# Designing a minibinder against a DUF2283 protein

The target is a DUF2283 domain-containing protein from the Methanobacteriaceae, a family of archaea.

Target sequence: MKNQFQLRKDYDLESDVLWLSIEDDYNYRESIGIGNVILDFDENCIPVAVEILDASKVLNLSKDSLKKDFNVKMDIYVDEDLIAIHAQFAFPNKKQIPVEKDFKTVNDINIPSREVGMVIGEF

Its binding site spans several strands and their neighboring loops. Hydrophobic target residues such as Val17, Trp19, Tyr28 and Leu53 lie among many acidic ones, including Asp10, Asp12, Glu14, Glu51 and Asp54. The binder, a helical protein of 91 residues, meets this surface mainly through its first two helices.

Starting binder: NLSKKERKLKQLENILKRTIKFVKENPIVDNIEKLGTFLVKKIIKFALSTGDKEKAEEILDEFIEVLRSLGDPEVDEFAEKLIERFEKAMQ

Modelled complex:
């Protein structure tokens, strides 16, 4: 079953941490790390948030760009072997080329198979 | 349906729980400092926006206890800086 959630953004310039979480209320339960990216799951094993440490470096974007409004789409895929995130960042009020990033790791926390979309804005 | 304060507290508690779990499982000082800085700024924002400084202090104290449990002097020093930052913001 594929769900699509609206996200809210919280970027802290000082720590260079980008926090993207669903707008709905959720109960945090579990995380998995994929390098500098942390994927959070709720009590029903639903992906609910993504946090990126050193976000300007990881995404190759200026901190000023991350502080401003942007559109993002994340497709999160979980199967028996793999957890993967495909992320697209777009800046509708700038002539900046959209950024695409892929993150993946082994599913060693036994999260059930599912596919989830998360968005800020339109793609 | 939660009130606005209850929603802010729920969000802060999710950040706290995730940060605690990460810190315990990945005790790399540089990452602890980044996530701890992010968390303390959200705790301060909660206190200032809601007026509930007592709840904010409880949440901070829970995180500080976890940091001190790691037994790393560099993390202990960071924990003291977080406390000082919170106290200054509450003045």
């Amino acid at each position: 079953m594929k769900n699509q959630f609206q996200l809210r953004k919280d970027y802290d310039l000082e720590s260079d941490v980008l926090w993207l979480s669903i707008e709905d209320d959720y109960n945090y339960r579990e995380s998995i790390g994929i390098g500098n990216v942390i994927l959070d799951f709720d009590e029903n094993c639903i992906p609910v948030a993504v946090e990126i440490l050193d976000a300007s470096k990881v995404l190759n974007l200026s901190k000023d760009s991350l502080k401003k409004d942007f559109n993002v789409k994340m497709d999160i895929y979980v199967d028996e072997d793999l957890i993967a995130i495909h992320a697209q960042f777009a800046f509708p009020n700038k002539k900046q080329i959209p950024v695409e990033k892929d993150f993946k790791t082994v599913n060693d926390i036994n999260i059930p198979s599912r596919e989830v979309g998360m968005v800020i804005g339109e793609f | 349906n939660l009130s606005k304060k209850e929603r802010k507290l729920k969000q802060l508690e999710n950040i706290l729980k995730r940060t605690i779990k990460f810190v315990k499982e990945n005790p790399i000082v540089d990452n602890i400092e980044k996530l701890g800085t992010f968390l303390v700024k959200k705790i301060i924002k909660f206190a200032l926006s809601t007026g509930d400084k007592e709840k904010a202090e409880e949440i901070l104290d829970e995180f500080i206890e976890v940091l001190r449990s790691l037994g790393d002097p560099e993390v202990d020093e960071f924990a003291e800086k977080l406390i000082e930052r919170f106290e200054k913001a509450m003045q």

All structures and binding outcomes here are computational predictions, and none was measured in an experiment. Each round edits the best design so far, called the baseline, and is compared with it.

## The hydrophobic patch and its borders

Round 1 gives the binder K34F and F38I, and it is predicted to bind far worse. In the baseline's helix 2, Lys34 forms a salt bridge with target Asp54, while Phe38 lies against target Asp10, Asp12, Val17 and Trp19. The variant has no reliable pose, so its contacts are unknown. Losing either the charge or the broad ring could be responsible.

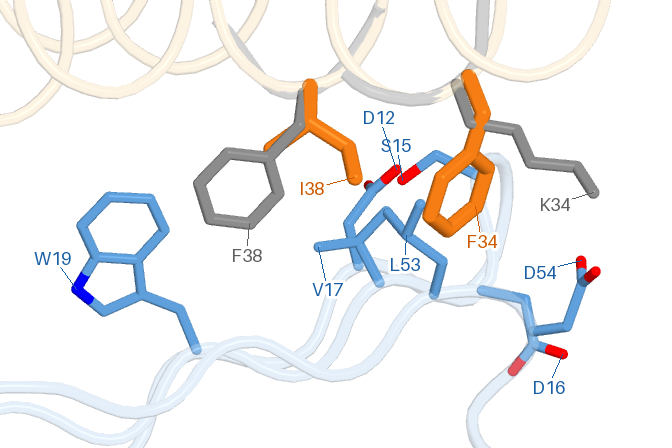
F38I and K34F near target Val17, Trp19 and Asp54, with the variant laid onto the earlier pose, old side chains gray, new ones orange and target residues blue. The close-ups each come from a single predicted structure, whose polar contacts are dashed; only those that persist from model to model count as bonds in the text.

In round 2, F22Y seems to favor complex formation in the model, and it becomes the baseline. Binder Phe22, in helix 1, touches target Ile38 and Leu53. Tyrosine keeps only Ile38, and binder Leu35 loses target Val17. A hydroxyl may suit a partly exposed position, but the contacts do not explain the gain.

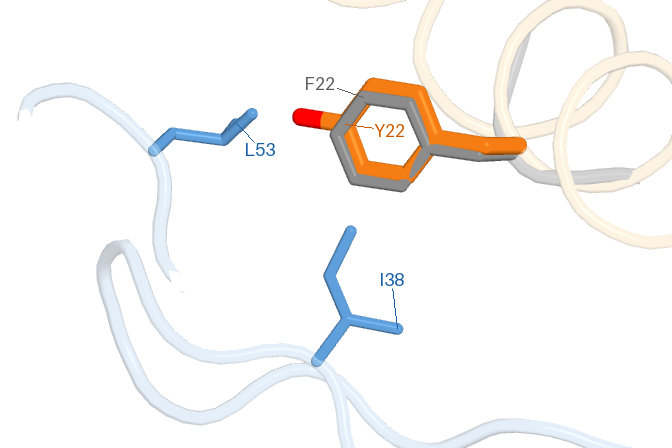
F22Y beside target Ile38 and Leu53.

Round 3 pairs K17E with N31T, which is predicted to be detrimental to binding. Binder residue 17 rests on target Tyr28 as either lysine or glutamate, whereas Thr31 only grazes the target Leu53 that Asn31 sat against. That looser fit could matter, as could extra negative charge near an acidic target.

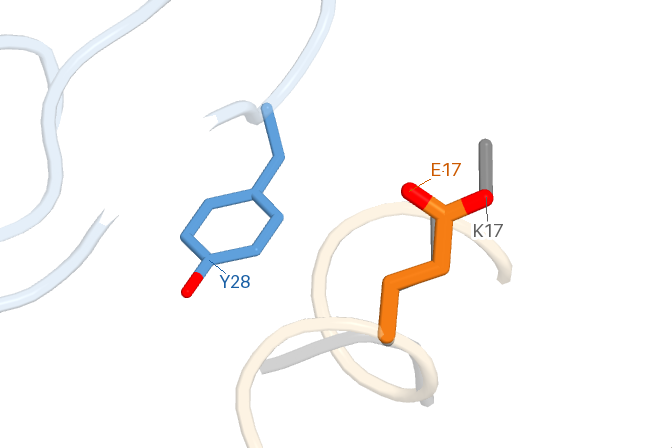
K17E beside target Tyr28.

If K34Q and F38R are applied in round 4, predicted binding goes down sharply. Binder Gln34 trades its salt bridge for hydrogen bonds to target Asp54 and the Ser15 backbone, and touches target Val17 and Leu53. Binder Arg38 pairs with target Asp10 and Glu51 while still meeting Val17 and Trp19. These new polar contacts may not repay the cost of stripping water from a charge on a hydrophobic patch, though the edit at 34 could also contribute.

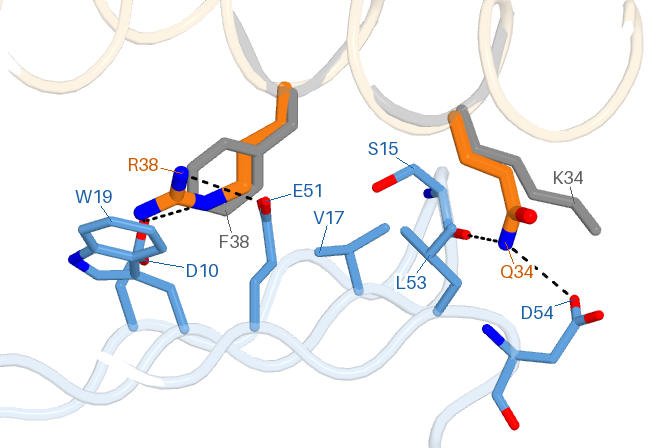
F38R and K34Q among target Asp10, Val17, Trp19, Glu51 and Asp54.

## Helix 1 near target Arg8, and positions off the interface

Round 5 brings Q11D and I15A, and the prediction is favorable. Binder Gln11 hardly reaches target Arg8, but Asp11 forms a salt bridge with it and touches target Trp19. Binder Ala15 keeps the Trp19 contact that isoleucine made. Elsewhere, binder Lys42 gains Trp19 and Leu35 regains target Val17. The charge pair or a closer fit around the smaller alanine could explain the gain, and both edits are carried forward.

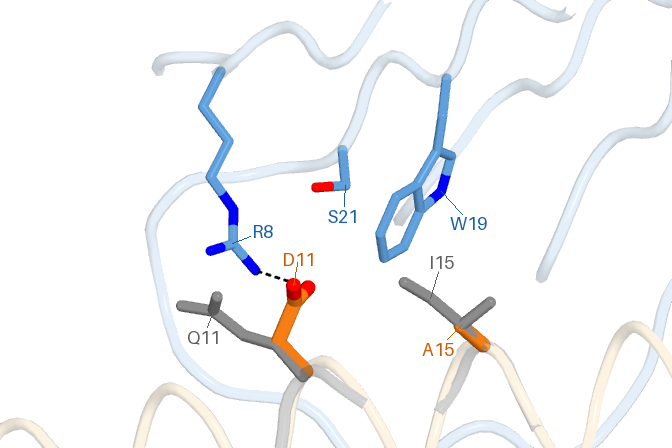
Q11D and I15A near target Arg8 and Trp19.

The round 6 variant, L16Y with L48E, has higher predicted affinity and becomes the baseline. Neither binder position, in helices 1 and 2 respectively, holds a lasting contact with the target before or after, and binder Leu35 loses target Val17 again. An effect on the binder's own fold is possible, but the contacts offer no explanation.

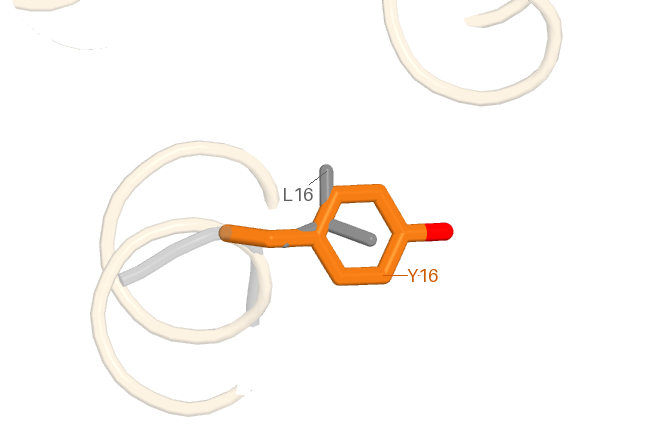
L16Y, with no target residue close enough to draw.

## The charged rim and the Tyr28 loop

Given R7L and K42L in round 7, the binder will likely bind no differently, so the baseline stands. Binder residue 7 goes from brushing target Glu23 and Asp25 to brushing Arg8. Binder Leu42 keeps target Trp19 but gives up the lysine's salt bridge to Asp10. That bridge may be dispensable, or offset by a new one between binder Lys8 and target Asp25.

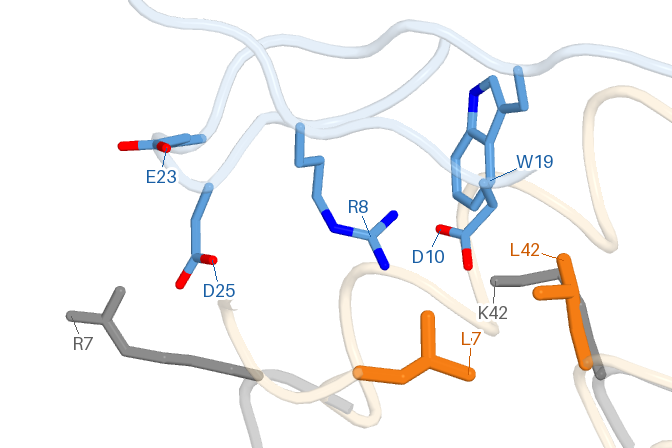
K42L and R7L near target Arg8, Asp10, Trp19 and Asp25.

In round 8, N14K with R85E seems to disfavor the modelled complex. Binder Asn14 rests on target Tyr26 and Tyr28 and hydrogen-bonds to their backbone. Lysine keeps Tyr26 and pairs with target Asp25, but loses those bonds. In the binder's helix 4, Glu85 replaces a salt bridge to target Glu14 with a close approach of like charges. Either change is a plausible cause.

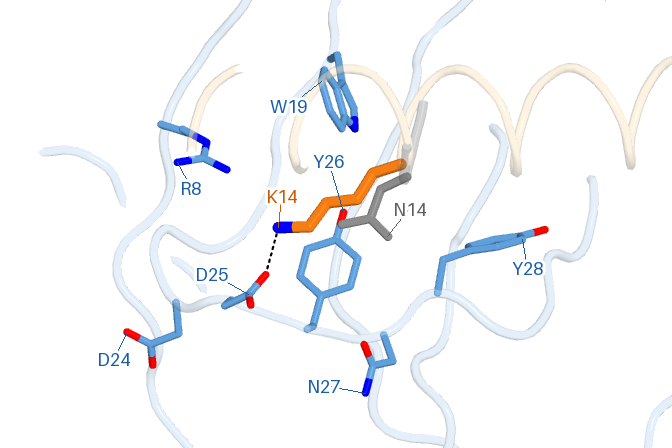
N14K beside target Asp25, Tyr26, Asn27 and Tyr28.

Round 9 tries L2F, which is predicted to be neutral for binding. Leu2, in a loop at the binder's N-terminus, touches target Asp25, while phenylalanine finds no stable partner. That contact appears to contribute little.

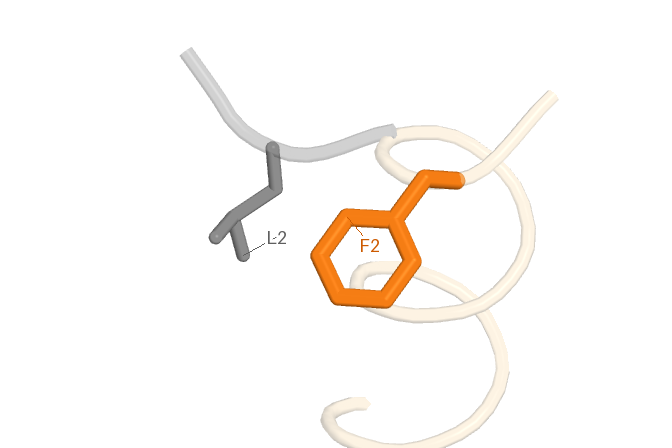
L2F, with the old binder laid onto the new pose and no target residue close enough to draw.

If R7L and K34R are applied in round 10, predicted binding stays flat. Binder residue 7 remains at the fringe, near target Asp25, and binder Arg34 reproduces the lysine's packing and salt bridge with target Asp54. Either basic side chain seems to serve there.

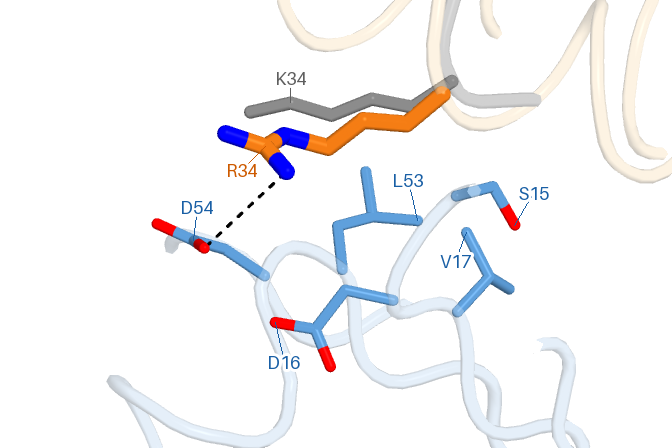
K34R near target Leu53 and Asp54.

Round 11 tests K17M, with no predicted effect. Binder Met17 lies on target Tyr28 as lysine did, and binder Leu35 picks up target Val17. The ring seems to need only the side chain's carbon stem, with no requirement for positive charge.

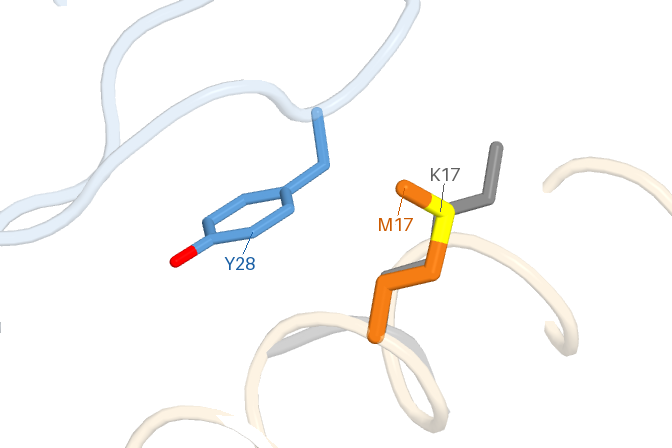
K17M beside target Tyr28.

The round 12 variant, D11Q with K17E, has similar predicted affinity. Binder Gln11 touches target Arg8 but loses the salt bridge and the Trp19 contact, while binder Glu17 stays on target Tyr28. Unless the effects cancel, this points toward N31T as the trouble in round 3 and suggests that the Arg8 bridge alone does not explain round 5.

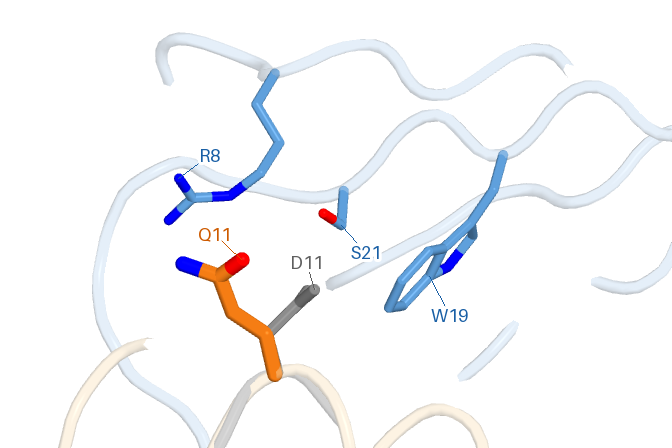
D11Q near target Arg8 and Trp19.

With L2N and D11F in round 13, the binder is expected to bind about as well as the baseline. Binder Asn2 lets go of target Asp25, and Phe11 lies against target Arg8 without a salt bridge or a Trp19 contact. Binder Lys10 gains packing with target Asp25 and Asn27, while binder Lys42 nears the like-charged Arg8. Both edited positions look tolerant.

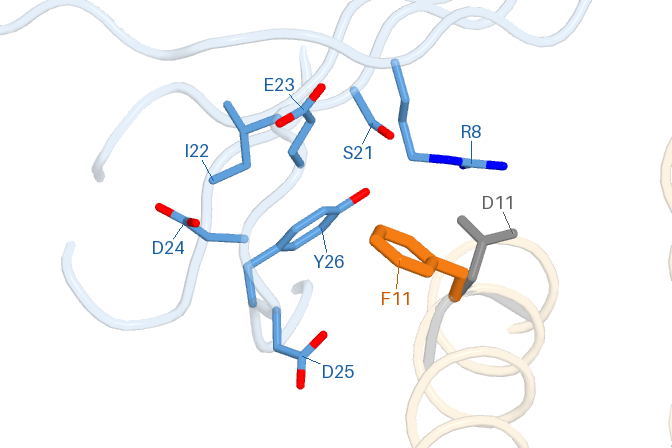
D11F near target Arg8 and Asp25.

## Target Trp19 and its surroundings

In round 14, A15P with F38M is predicted to disfavor complex formation. Binder Pro15 still meets target Trp19, and Met38 reaches the same target residues as phenylalanine. However, binder Asp11 loses Trp19 and nears the like-charged target Asp25, and binder Lys34 stops packing against target Asp54. Proline may distort helix 1, or flexible methionine may fit less snugly than a ring.

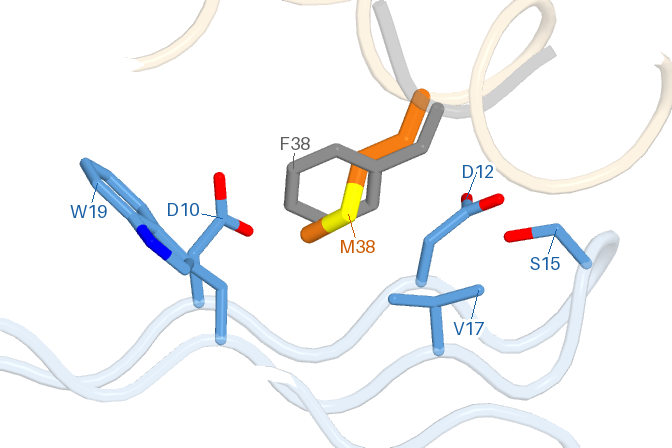
F38M near target Asp10, Asp12, Val17 and Trp19.

Round 15 combines D11E and F38L, which is detrimental to predicted binding. Binder Glu11 keeps the salt bridge to target Arg8 but no longer packs against it or Trp19. Binder Leu38 retains target Asp12 and Val17 while losing Asp10 and Trp19, and binder Thr37 slips off target Ser15. Since position 11 has tolerated larger changes, the missing ring at 38 is the likelier cause.

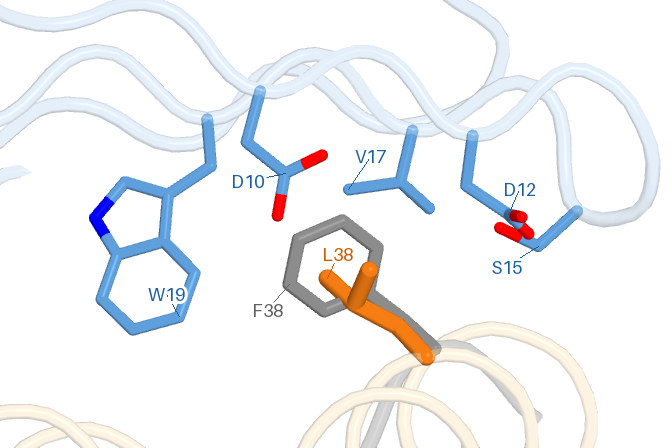
F38L near target Asp10, Asp12, Val17 and Trp19.

## Helix 1 along target Tyr26 and Tyr28

If round 16's K10N and N14G are applied, predicted binding falls steeply. Binder residue 10 moves its hydrogen bond from target Asn27 to Asp25. Binder Gly14 keeps none of the asparagine's packing or backbone hydrogen bonds with target Tyr26 and Tyr28, and glycine also tends to destabilize helices. A new salt bridge from binder Lys45 to target Asp10 does not compensate. Together with round 8, this suggests that Asn14 is an anchor.

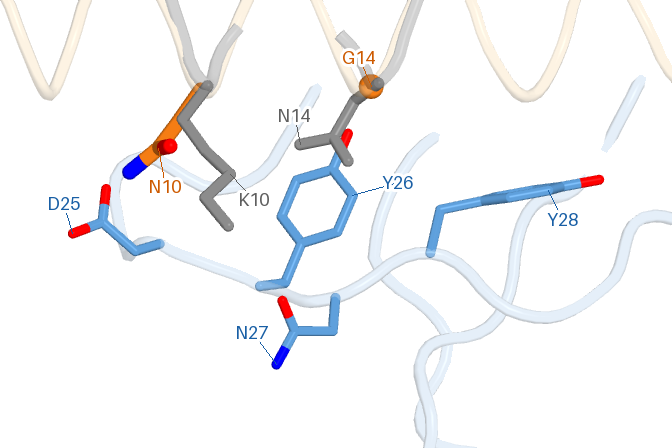
N14G and K10N beside target Asp25, Tyr26, Asn27 and Tyr28.

Round 17 brings D11H and R18Y, with no clear effect on predicted binding. Binder His11 keeps target Arg8 and Trp19 without the salt bridge. Binder Tyr18 gives up the arginine's bridge to target Glu51 but spreads across target Trp19, Tyr28, Asp40 and Glu51. Broader packing may offset the lost charge pairs.

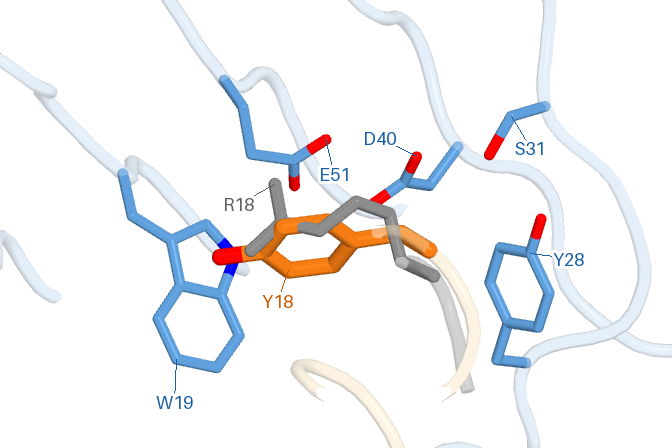
R18Y among target Trp19, Tyr28, Asp40 and Glu51.

## What this target wants

The best design is the baseline from round 6, carrying Q11D, I15A, L16Y, F22Y and L48E. It is predicted to bind far better than the start, with a confidently modelled interface.

Final binder: NLSKKERKLKDLENAYKRTIKYVKENPIVDNIEKLGTFLVKKIIKFAESTGDKEKAEEILDEFIEVLRSLGDPEVDEFAEKLIERFEKAMQ

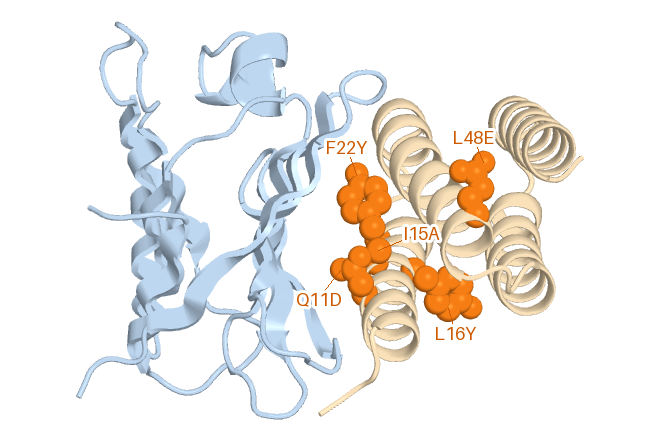
The final complex, with the target pale blue, the binder pale orange and side chains that differ from the start shown as orange spheres.

The predictions favor phenylalanine at binder position 38, covering target Val17 and Trp19, and asparagine at 14, bonded to the backbone of target Tyr26 and Tyr28. Every variant that replaces either fares worse, although each carries a second edit. They also favor tyrosine at 22 and, as a pair, aspartate at 11 with a small alanine at 15. Tyr16 and Glu48 help together for reasons the interface does not reveal.

Around these, the modelled binder answers the acidic rim with basic side chains: lysine or arginine at 34 for target Asp54, Lys41 for target Asp12 and Glu14, and Arg85 for Glu14. Binder positions 2, 7, 11 and 17 accept varied chemistry, while 18 and 42 appear to tolerate uncharged side chains that pack.

The predictions argue against a charged or nonaromatic residue at 38, glycine or proline in the binding stretch of helix 1, an acid facing target Glu14, and probably threonine at 31. New salt bridges do not appear to make up for losing an anchor.